# Fitting a nanobody to a YdhG-like domain

How can a binder cover nonpolar side chains when charges of both signs lie right beside them? That is the problem posed by this mostly helical site on a bacterial YdhG-like domain-containing protein.

Target sequence: MAAPKTQQTDEDPQALIDGIGDERKRDDADRLLRLMAEATGEPPKRWGPTMIGFGSFHYRYASGHEGDTMKVGFAPRKTALTLYGLQGHARSAELLSGLGKHTLGKGCVYIKRLDDVDTDVLRELIAHAHAEAEGSLDSHA

Starting nanobody: QLQLVESGGGLVQAGGSMRLSCAASRNKRFLYAGWHRQAPGKQRELVAKIKFKSTDYADSVKGRFTISRDNTKNTVYLQMNSLKVEDTAVYYCAARDIYTMKDYWGQGTQVTVSS

This is the structural model for those sequences.
């Protein structure tokens, strides 16, 4: 078995958010859950212990290692919301420049408070990334 | 599956008030929820919708009706004030289940406003 990464599970995405003690952080995570569901048209799914993903696609590396991953998603972390899948697409840099307060990591976007960003821009960024997520093999043949 | 159960309908005099309730079977499962109504011989119309931080109302009920949500009871309410005979209809609760991304409807509750 290849070294498995985060896997999709049947655990309840809302339960992860409901377990956040800080009311502001819990409210922001709940807002982001619903924003991503609306922007993608995808139901939320748990990925590992900390992540919530929307959509999935199959990847296969040249080495022959393969698996499934989320198209877009997030993890509510102690200091920020970590958003996945939003970088590296045709309009990612443009939309990020208009997003508002955030920082960038390797393949992810950090947002401390949703009130610091333009939610219309964030919605468009998520929708674009979701639509463009099939940059890996989309055939399994 | 998301199940929605309306209550609170009935007969009321014009100028009166009534509160409809819509109990959801699962807590925090909907992307949005709302109330629609259908008068005899007319098409079903949106009355009020609540989505996260925003509400939206049909022009005919603005200022008279208020939609609200009690997350602790998994319940959405429609407070109807200054009722008119024209508000007579079957009122339906509707919500989009976030886990299926499908719309679900209650069975409806009759509201009759007498002059």
């Amino acid at each position: 078995m290849a070294a498995p990464k985060t896997q999709q599970t049947d655990e309840d995405p809302q339960a992860l958010i409901d377990g956040i003690g800080d009311e502001r952080k819990r409210d922001d995570a709940d807002r982001l859950l619903r924003l991503m569901a609306e922007a993608t048209g995808e139901p939320p799914k748990r990925w590992g212990p900390t992540m919530i993903g929307f959509g999935s696609f199959h990847y296969r590396y040249a080495s022959g290692h393969e698996g499934d991953t989320m198209k877009v998603g997030f993890a509510p972390r102690k200091t920020a919301l970590t958003l996945y899948g939003l970088q590296g697409h045709a309009r990612s840099a443009e939309l990020l420049s208009g997003l508002g307060k955030h920082t960038l990591g390797k393949g992810c976007v950090y947002i401390k408070r949703l009130d610091d960003v333009d939610t219309d821009v964030l919605r468009e960024l998520i929708a674009h990334a979701h639509a463009e997520a099939e940059g890996s093999l989309d055939s399994h043949a | 599956q998301l199940q929605l159960v309306e209550s609170g309908g009935g007969l009321v005099q014009a100028g009166g008030s009534m509160r409809l309730s819509c109990a959801a079977s699962r807590n925090k499962r909907f992307l949005y929820a709302g109330w629609h109504r259908q008068a005899p011989g007319k098409q079903r119309e949106l009355v009020a919708k609540i989505k996260f931080k925003s509400t939206d109302y049909a022009d005919s009920v603005k200022g008279r009706f208020t939609i609200s949500r009690d997350n602790t009871k998994n319940t959405v309410y429609l407070q109807m004030n200054s009722l008119k005979v024209e508000d007579t209809a079957v009122y339906y609760c509707a919500a989009r289940d976030i886990y299926t991304m499908k719309d679900y409807w209650g069975q409806g509750t009759q509201v009759t406003v007498s002059s």

All structures, and all gains or losses in binding, are computed rather than measured. Residues are numbered sequentially along each chain, without an antibody numbering scheme. Each candidate is made from, and compared with, the best design so far, called the template.

## CDR2 and its neighboring loops

Binder K53, in CDR2, lies near the positively charged target R31. What does K53I do?

It is expected to enhance affinity and becomes the template. I53 rests against target R123, and binder F52 gains contact with target L35 and a backbone hydrogen bond to E38, although binder Y99 loses its hydrogen bonds. Trading charge repulsion for nonpolar contact probably helps.

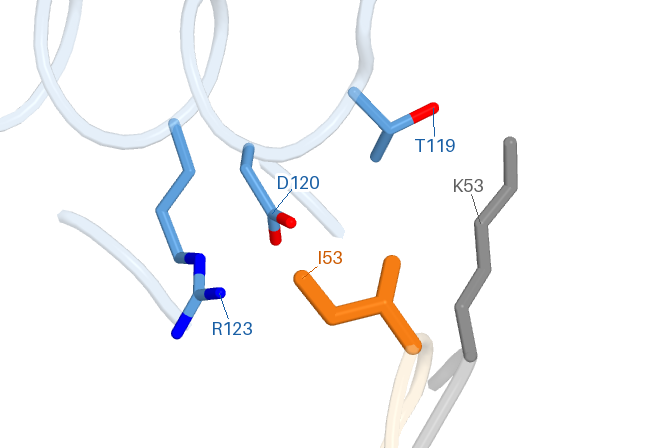
K53I near target T119, D120 and R123, with the old side chain gray, the new one orange and target residues blue. Here and below, any dashes link polar atoms that lie close in one sampled model; the text counts only contacts that most of the models share.

Binder F52 lies against target R31 and L35 and makes that backbone bond to E38. How does F52L compare?

Predicted affinity is about level, so the template stays. Leucine keeps L35 and the bond while touching target R34 in place of R31, suggesting that a ring is optional here.

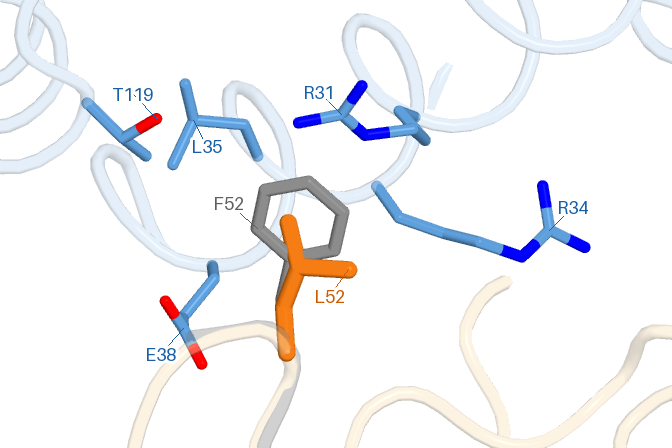
F52L beside target R31, R34, L35, E38 and T119.

Binder K28, in CDR1, forms salt bridges with target D18 and D30, touches Q14 and makes a backbone hydrogen bond to R34. What if K28W is paired with F52K, replacing the ring beside target R31 and L35?

The calculation disfavors the pair. W28 finds no lasting contact, while K52 leaves L35 to pair with target D27 and D30, close to the positive R34. Either lost set of contacts could be responsible.

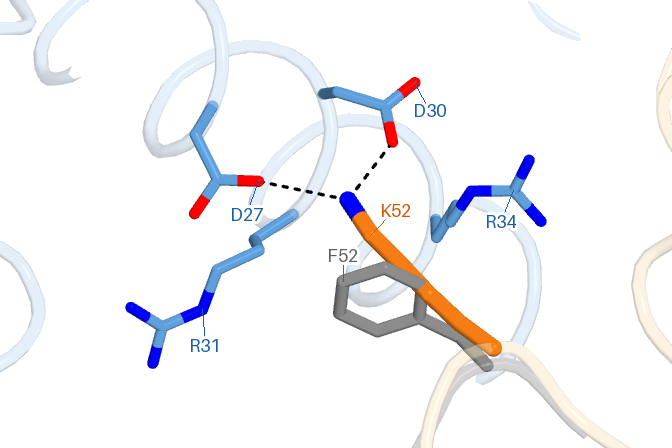
F52K with target D27, D30, R31 and R34.

Binder R29 has no steady partner, while Y99, in CDR3, touches target P13 and P44. What follows from R29K with Y99F?

The modelled interface improves, and both mutations enter the template. K29 forms a salt bridge with target D30, which binder K28 gives up, and lies along target R34 despite their like charges. F99 keeps both prolines and adds target Q14. Either mutation could supply the gain.

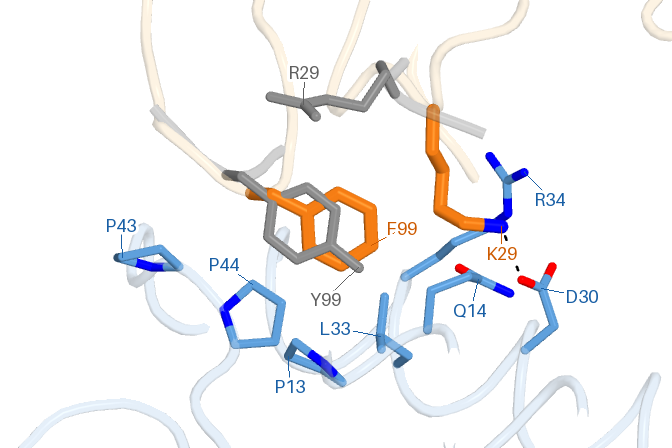
Y99F and R29K among target P13, Q14, D30, L33, R34, P43 and P44.

## CDR3 and the edge of CDR2

Binder S54 only grazes target E38, and binder I98 sits against target R34 and A37. How does S54R with I98L fare?

It is strongly disfavored by the calculation. No reliable pose emerges, so contacts cannot show whether the long arginine or the differently branched leucine is responsible.

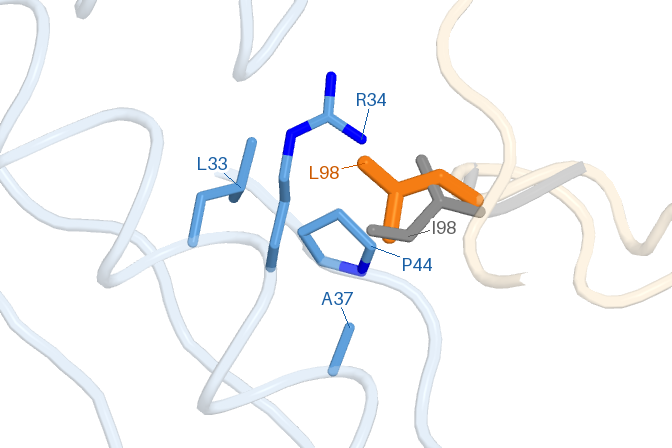
I98L near target L33, R34, A37 and P44.

Binder M101 lies on the target loop at E42 and P43. What happens when M101R accompanies S54K, next to target E38?

The pair is predicted to destabilize the complex greatly. Although both positive charges are introduced near glutamates, the candidate has no dependable pose.

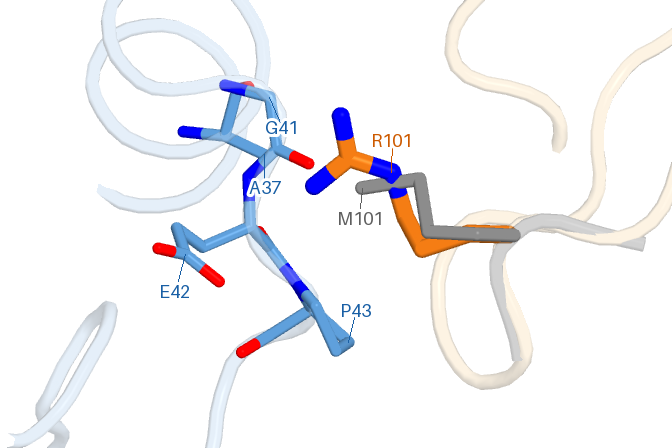
M101R overlaid near target A37, G41, E42 and P43.

And what does M101R do alone, at the same contact with target E42 and P43?

It is expected to reduce affinity sharply, again without a credible pose. This mutation suffices to explain the previous loss, leaving the effect of S54K unknown. The loop probably suits methionine's flexible, nonpolar chain better than a bulky charged group.

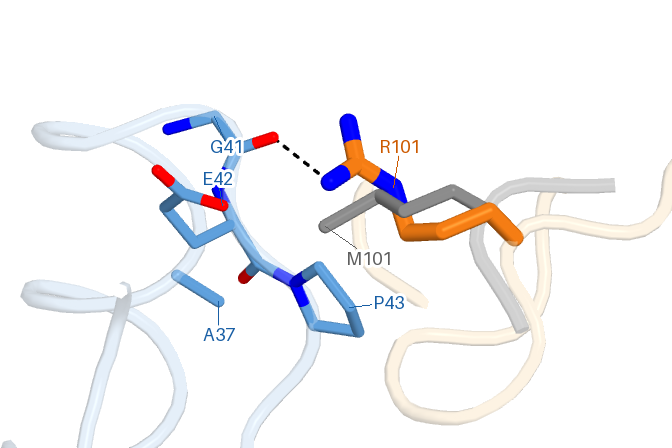
M101R alone, with target A37, G41, E42 and P43.

Binder I53 touches target L35 and R123, while M101 covers target E42 and P43. What if they exchange side chains, as I53M and M101I?

The modelled interface deteriorates badly. M53 keeps its partners and adds target E38, T119 and D120, with a backbone hydrogen bond to E38, whereas I101 retains only P43. Branched isoleucine may fit the loop poorly, but neither mutation is isolated. Extra contacts at one position do not guarantee an overall gain.

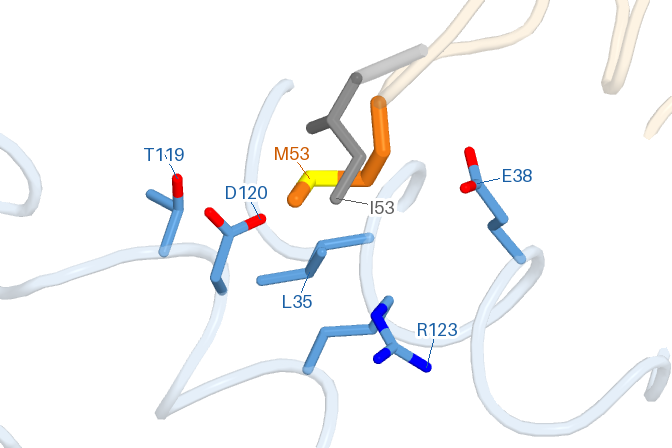
I53M among target L35, E38, T119, D120 and R123.

## CDR1 and CDR2 along the target helices

Binder K29 pairs with target D30 and lies along R34. What is the effect of K29H?

A large drop in affinity is predicted. H29 loses the salt bridge and scarcely reaches R34, and CDR2 sheds some contacts even as CDR3 gains others. Histidine, shorter and mostly neutral, probably cannot replace lysine's charged tip.

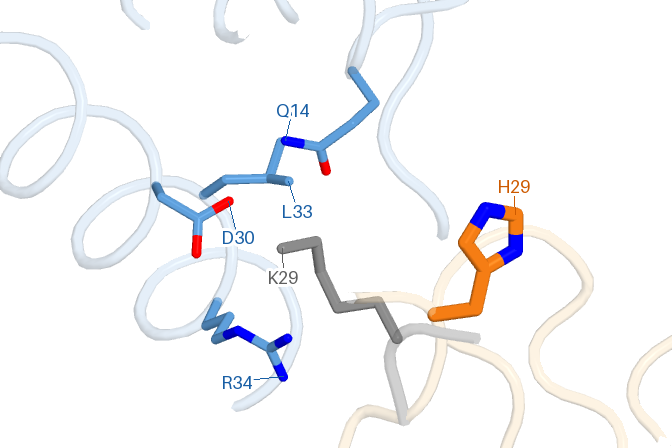
K29H near target Q14, D30, L33 and R34.

Binder I53 rests on target L35 and R123. How does the larger side chain of I53F compare?

The calculation finds little difference, and isoleucine stays. F53 keeps L35 and trades R123 for target T119, so this spot seems to accept different nonpolar shapes.

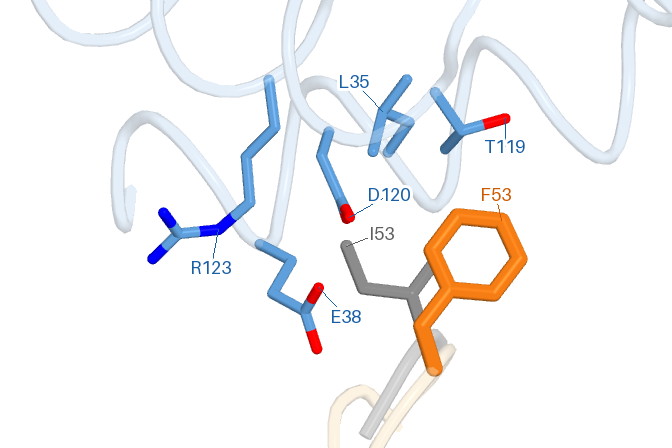
I53F beside target L35, E38, T119, D120 and R123.

Binder F52 now spans target R31, R34 and L35 and bonds to E38, which S54 brushes. What comes of F52D with S54N?

Affinity is expected to fall steeply, and no trustworthy pose is found. Aspartate could in principle pair with the arginines, but it sacrifices nonpolar surface. That may explain the loss, though S54N could contribute.

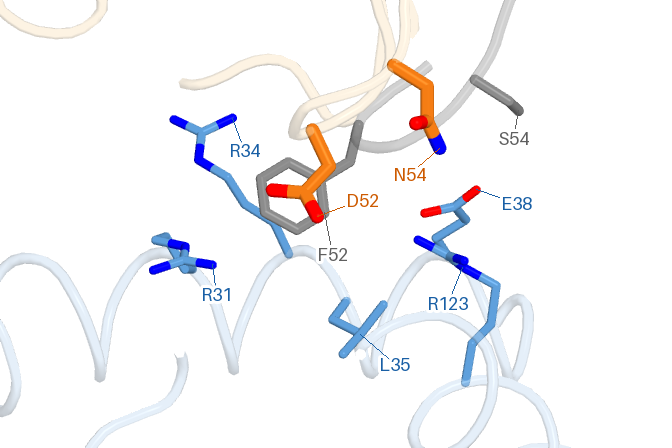
F52D and S54N with target R31, R34, L35, E38 and R123.

Binder F30 makes only glancing contact with target R34. What does F30W change?

The predicted stability is essentially unchanged, so the template keeps F30. W30 also just skims R34, while binder M101 picks up target G41. The position is probably too peripheral for a larger ring to matter.

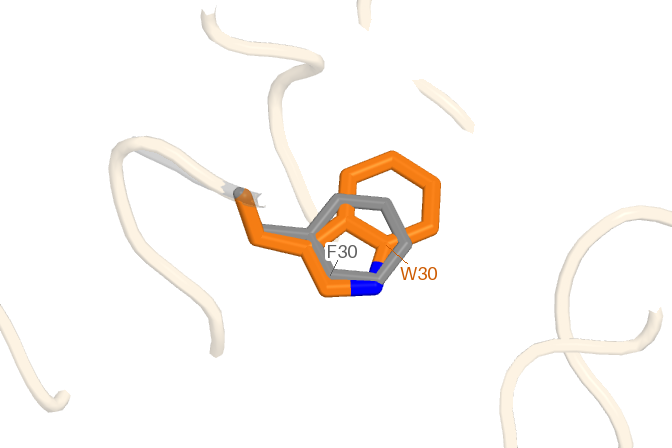
F30W, with no target residue close enough to draw.

Binder S54 sits at the fringe of target E38. How does S54L fare?

It is predicted to destabilize the complex severely. L54 has no stable partner, binder F52 loses its backbone bond to E38, and binder I53 leaves target L35. New contacts in CDR1 and CDR3 do not compensate. Leucine's nonpolar bulk may unseat CDR2.

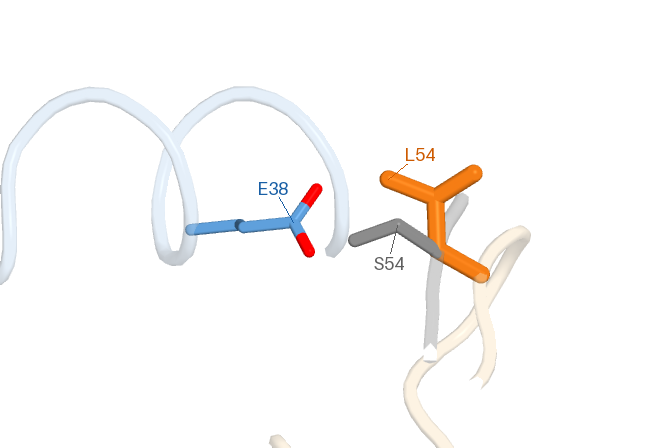
S54L beside target E38.

The ring of binder F52 covers target R31, R34 and L35. What does F52K do by itself?

The calculation heavily disfavors it and yields no convincing pose. A positive charge between two arginines is probably repelled, and it would be a poor cover for L35.

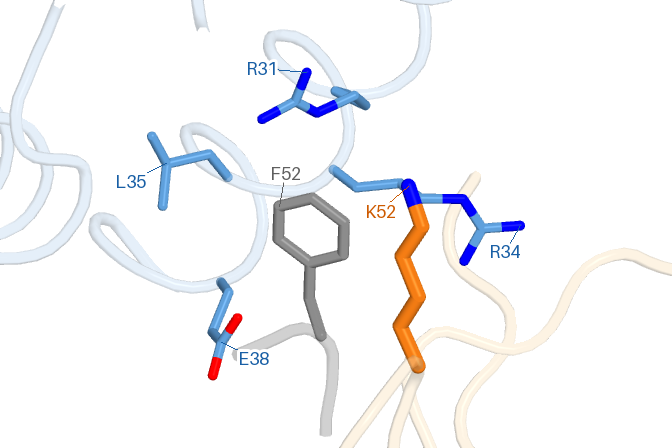
F52K near target R31, R34, L35 and E38.

## Target E38 and the proline patch

Binder S54 hardly reaches target E38. What does adding a methyl group through S54T do?

It is expected to enhance affinity and joins the template. T54 hydrogen-bonds to E38 and nestles against both E38 and target R123, while binder K51 gains contact with E38. The methyl group may add packing while orienting the hydroxyl, which leucine lacks.

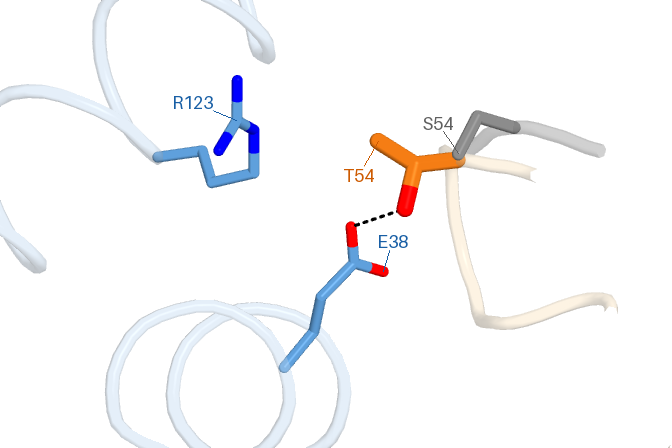
S54T with target E38 and R123.

Binder F99 contacts target P13, Q14 and P44. How does F99L compare?

The modelled interface deteriorates drastically, leaving no reliable pose to inspect. Aromatic rings often stack well on prolines, which may be why tyrosine and phenylalanine are accommodated here and leucine is not.

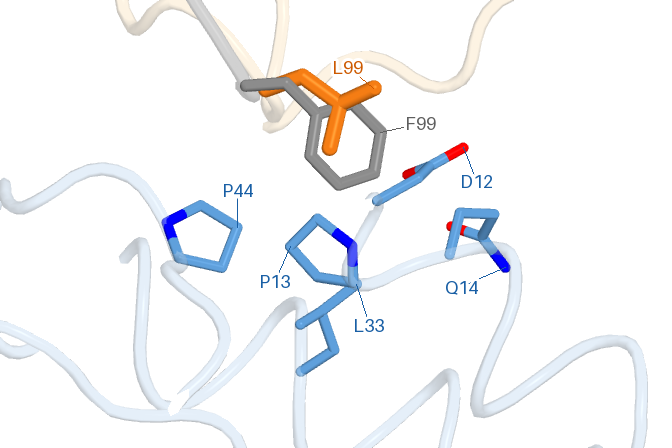
F99L among target D12, P13, Q14, L33 and P44.

## The whole interface

The best design carries R29K, K53I, S54T and Y99F. The calculation strongly favors it over the starting nanobody, with moderate confidence in its predicted interface.

Final sequence: QLQLVESGGGLVQAGGSMRLSCAASRNKKFLYAGWHRQAPGKQRELVAKIKFITTDYADSVKGRFTISRDNTKNTVYLQMNSLKVEDTAVYYCAARDIFTMKDYWGQGTQVTVSS

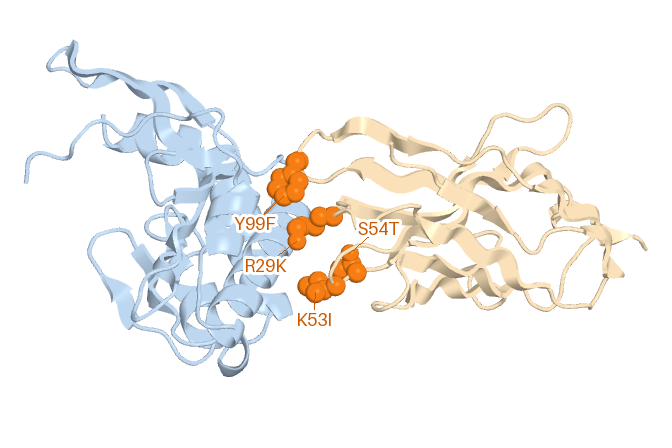
The final complex, with the target pale blue, the binder pale orange and side chains that differ from the start as orange spheres.

In CDR2, the predictions favor nonpolar side chains against target L35 and the neighboring arginines: phenylalanine or leucine at binder position 52, and isoleucine or phenylalanine at 53. Position 54 does best with threonine, small and able to hydrogen-bond to target E38. In CDR1, they favor lysine at 29 to reach target D30. In CDR3, they favor an aromatic ring at 99 against target P13 and P44, and methionine at 101 along target E42 and P43. Binder L31 and I98 cover target A37, though neither is tested alone.

The predictions argue against lysine at 52 or 53, arginine at 101, histidine at 29, and leucine at 54 or 99. Despite its many charges, this surface is modelled to prefer mostly nonpolar partners of suitable shape, with polar groups placed where they meet target D30 and E38.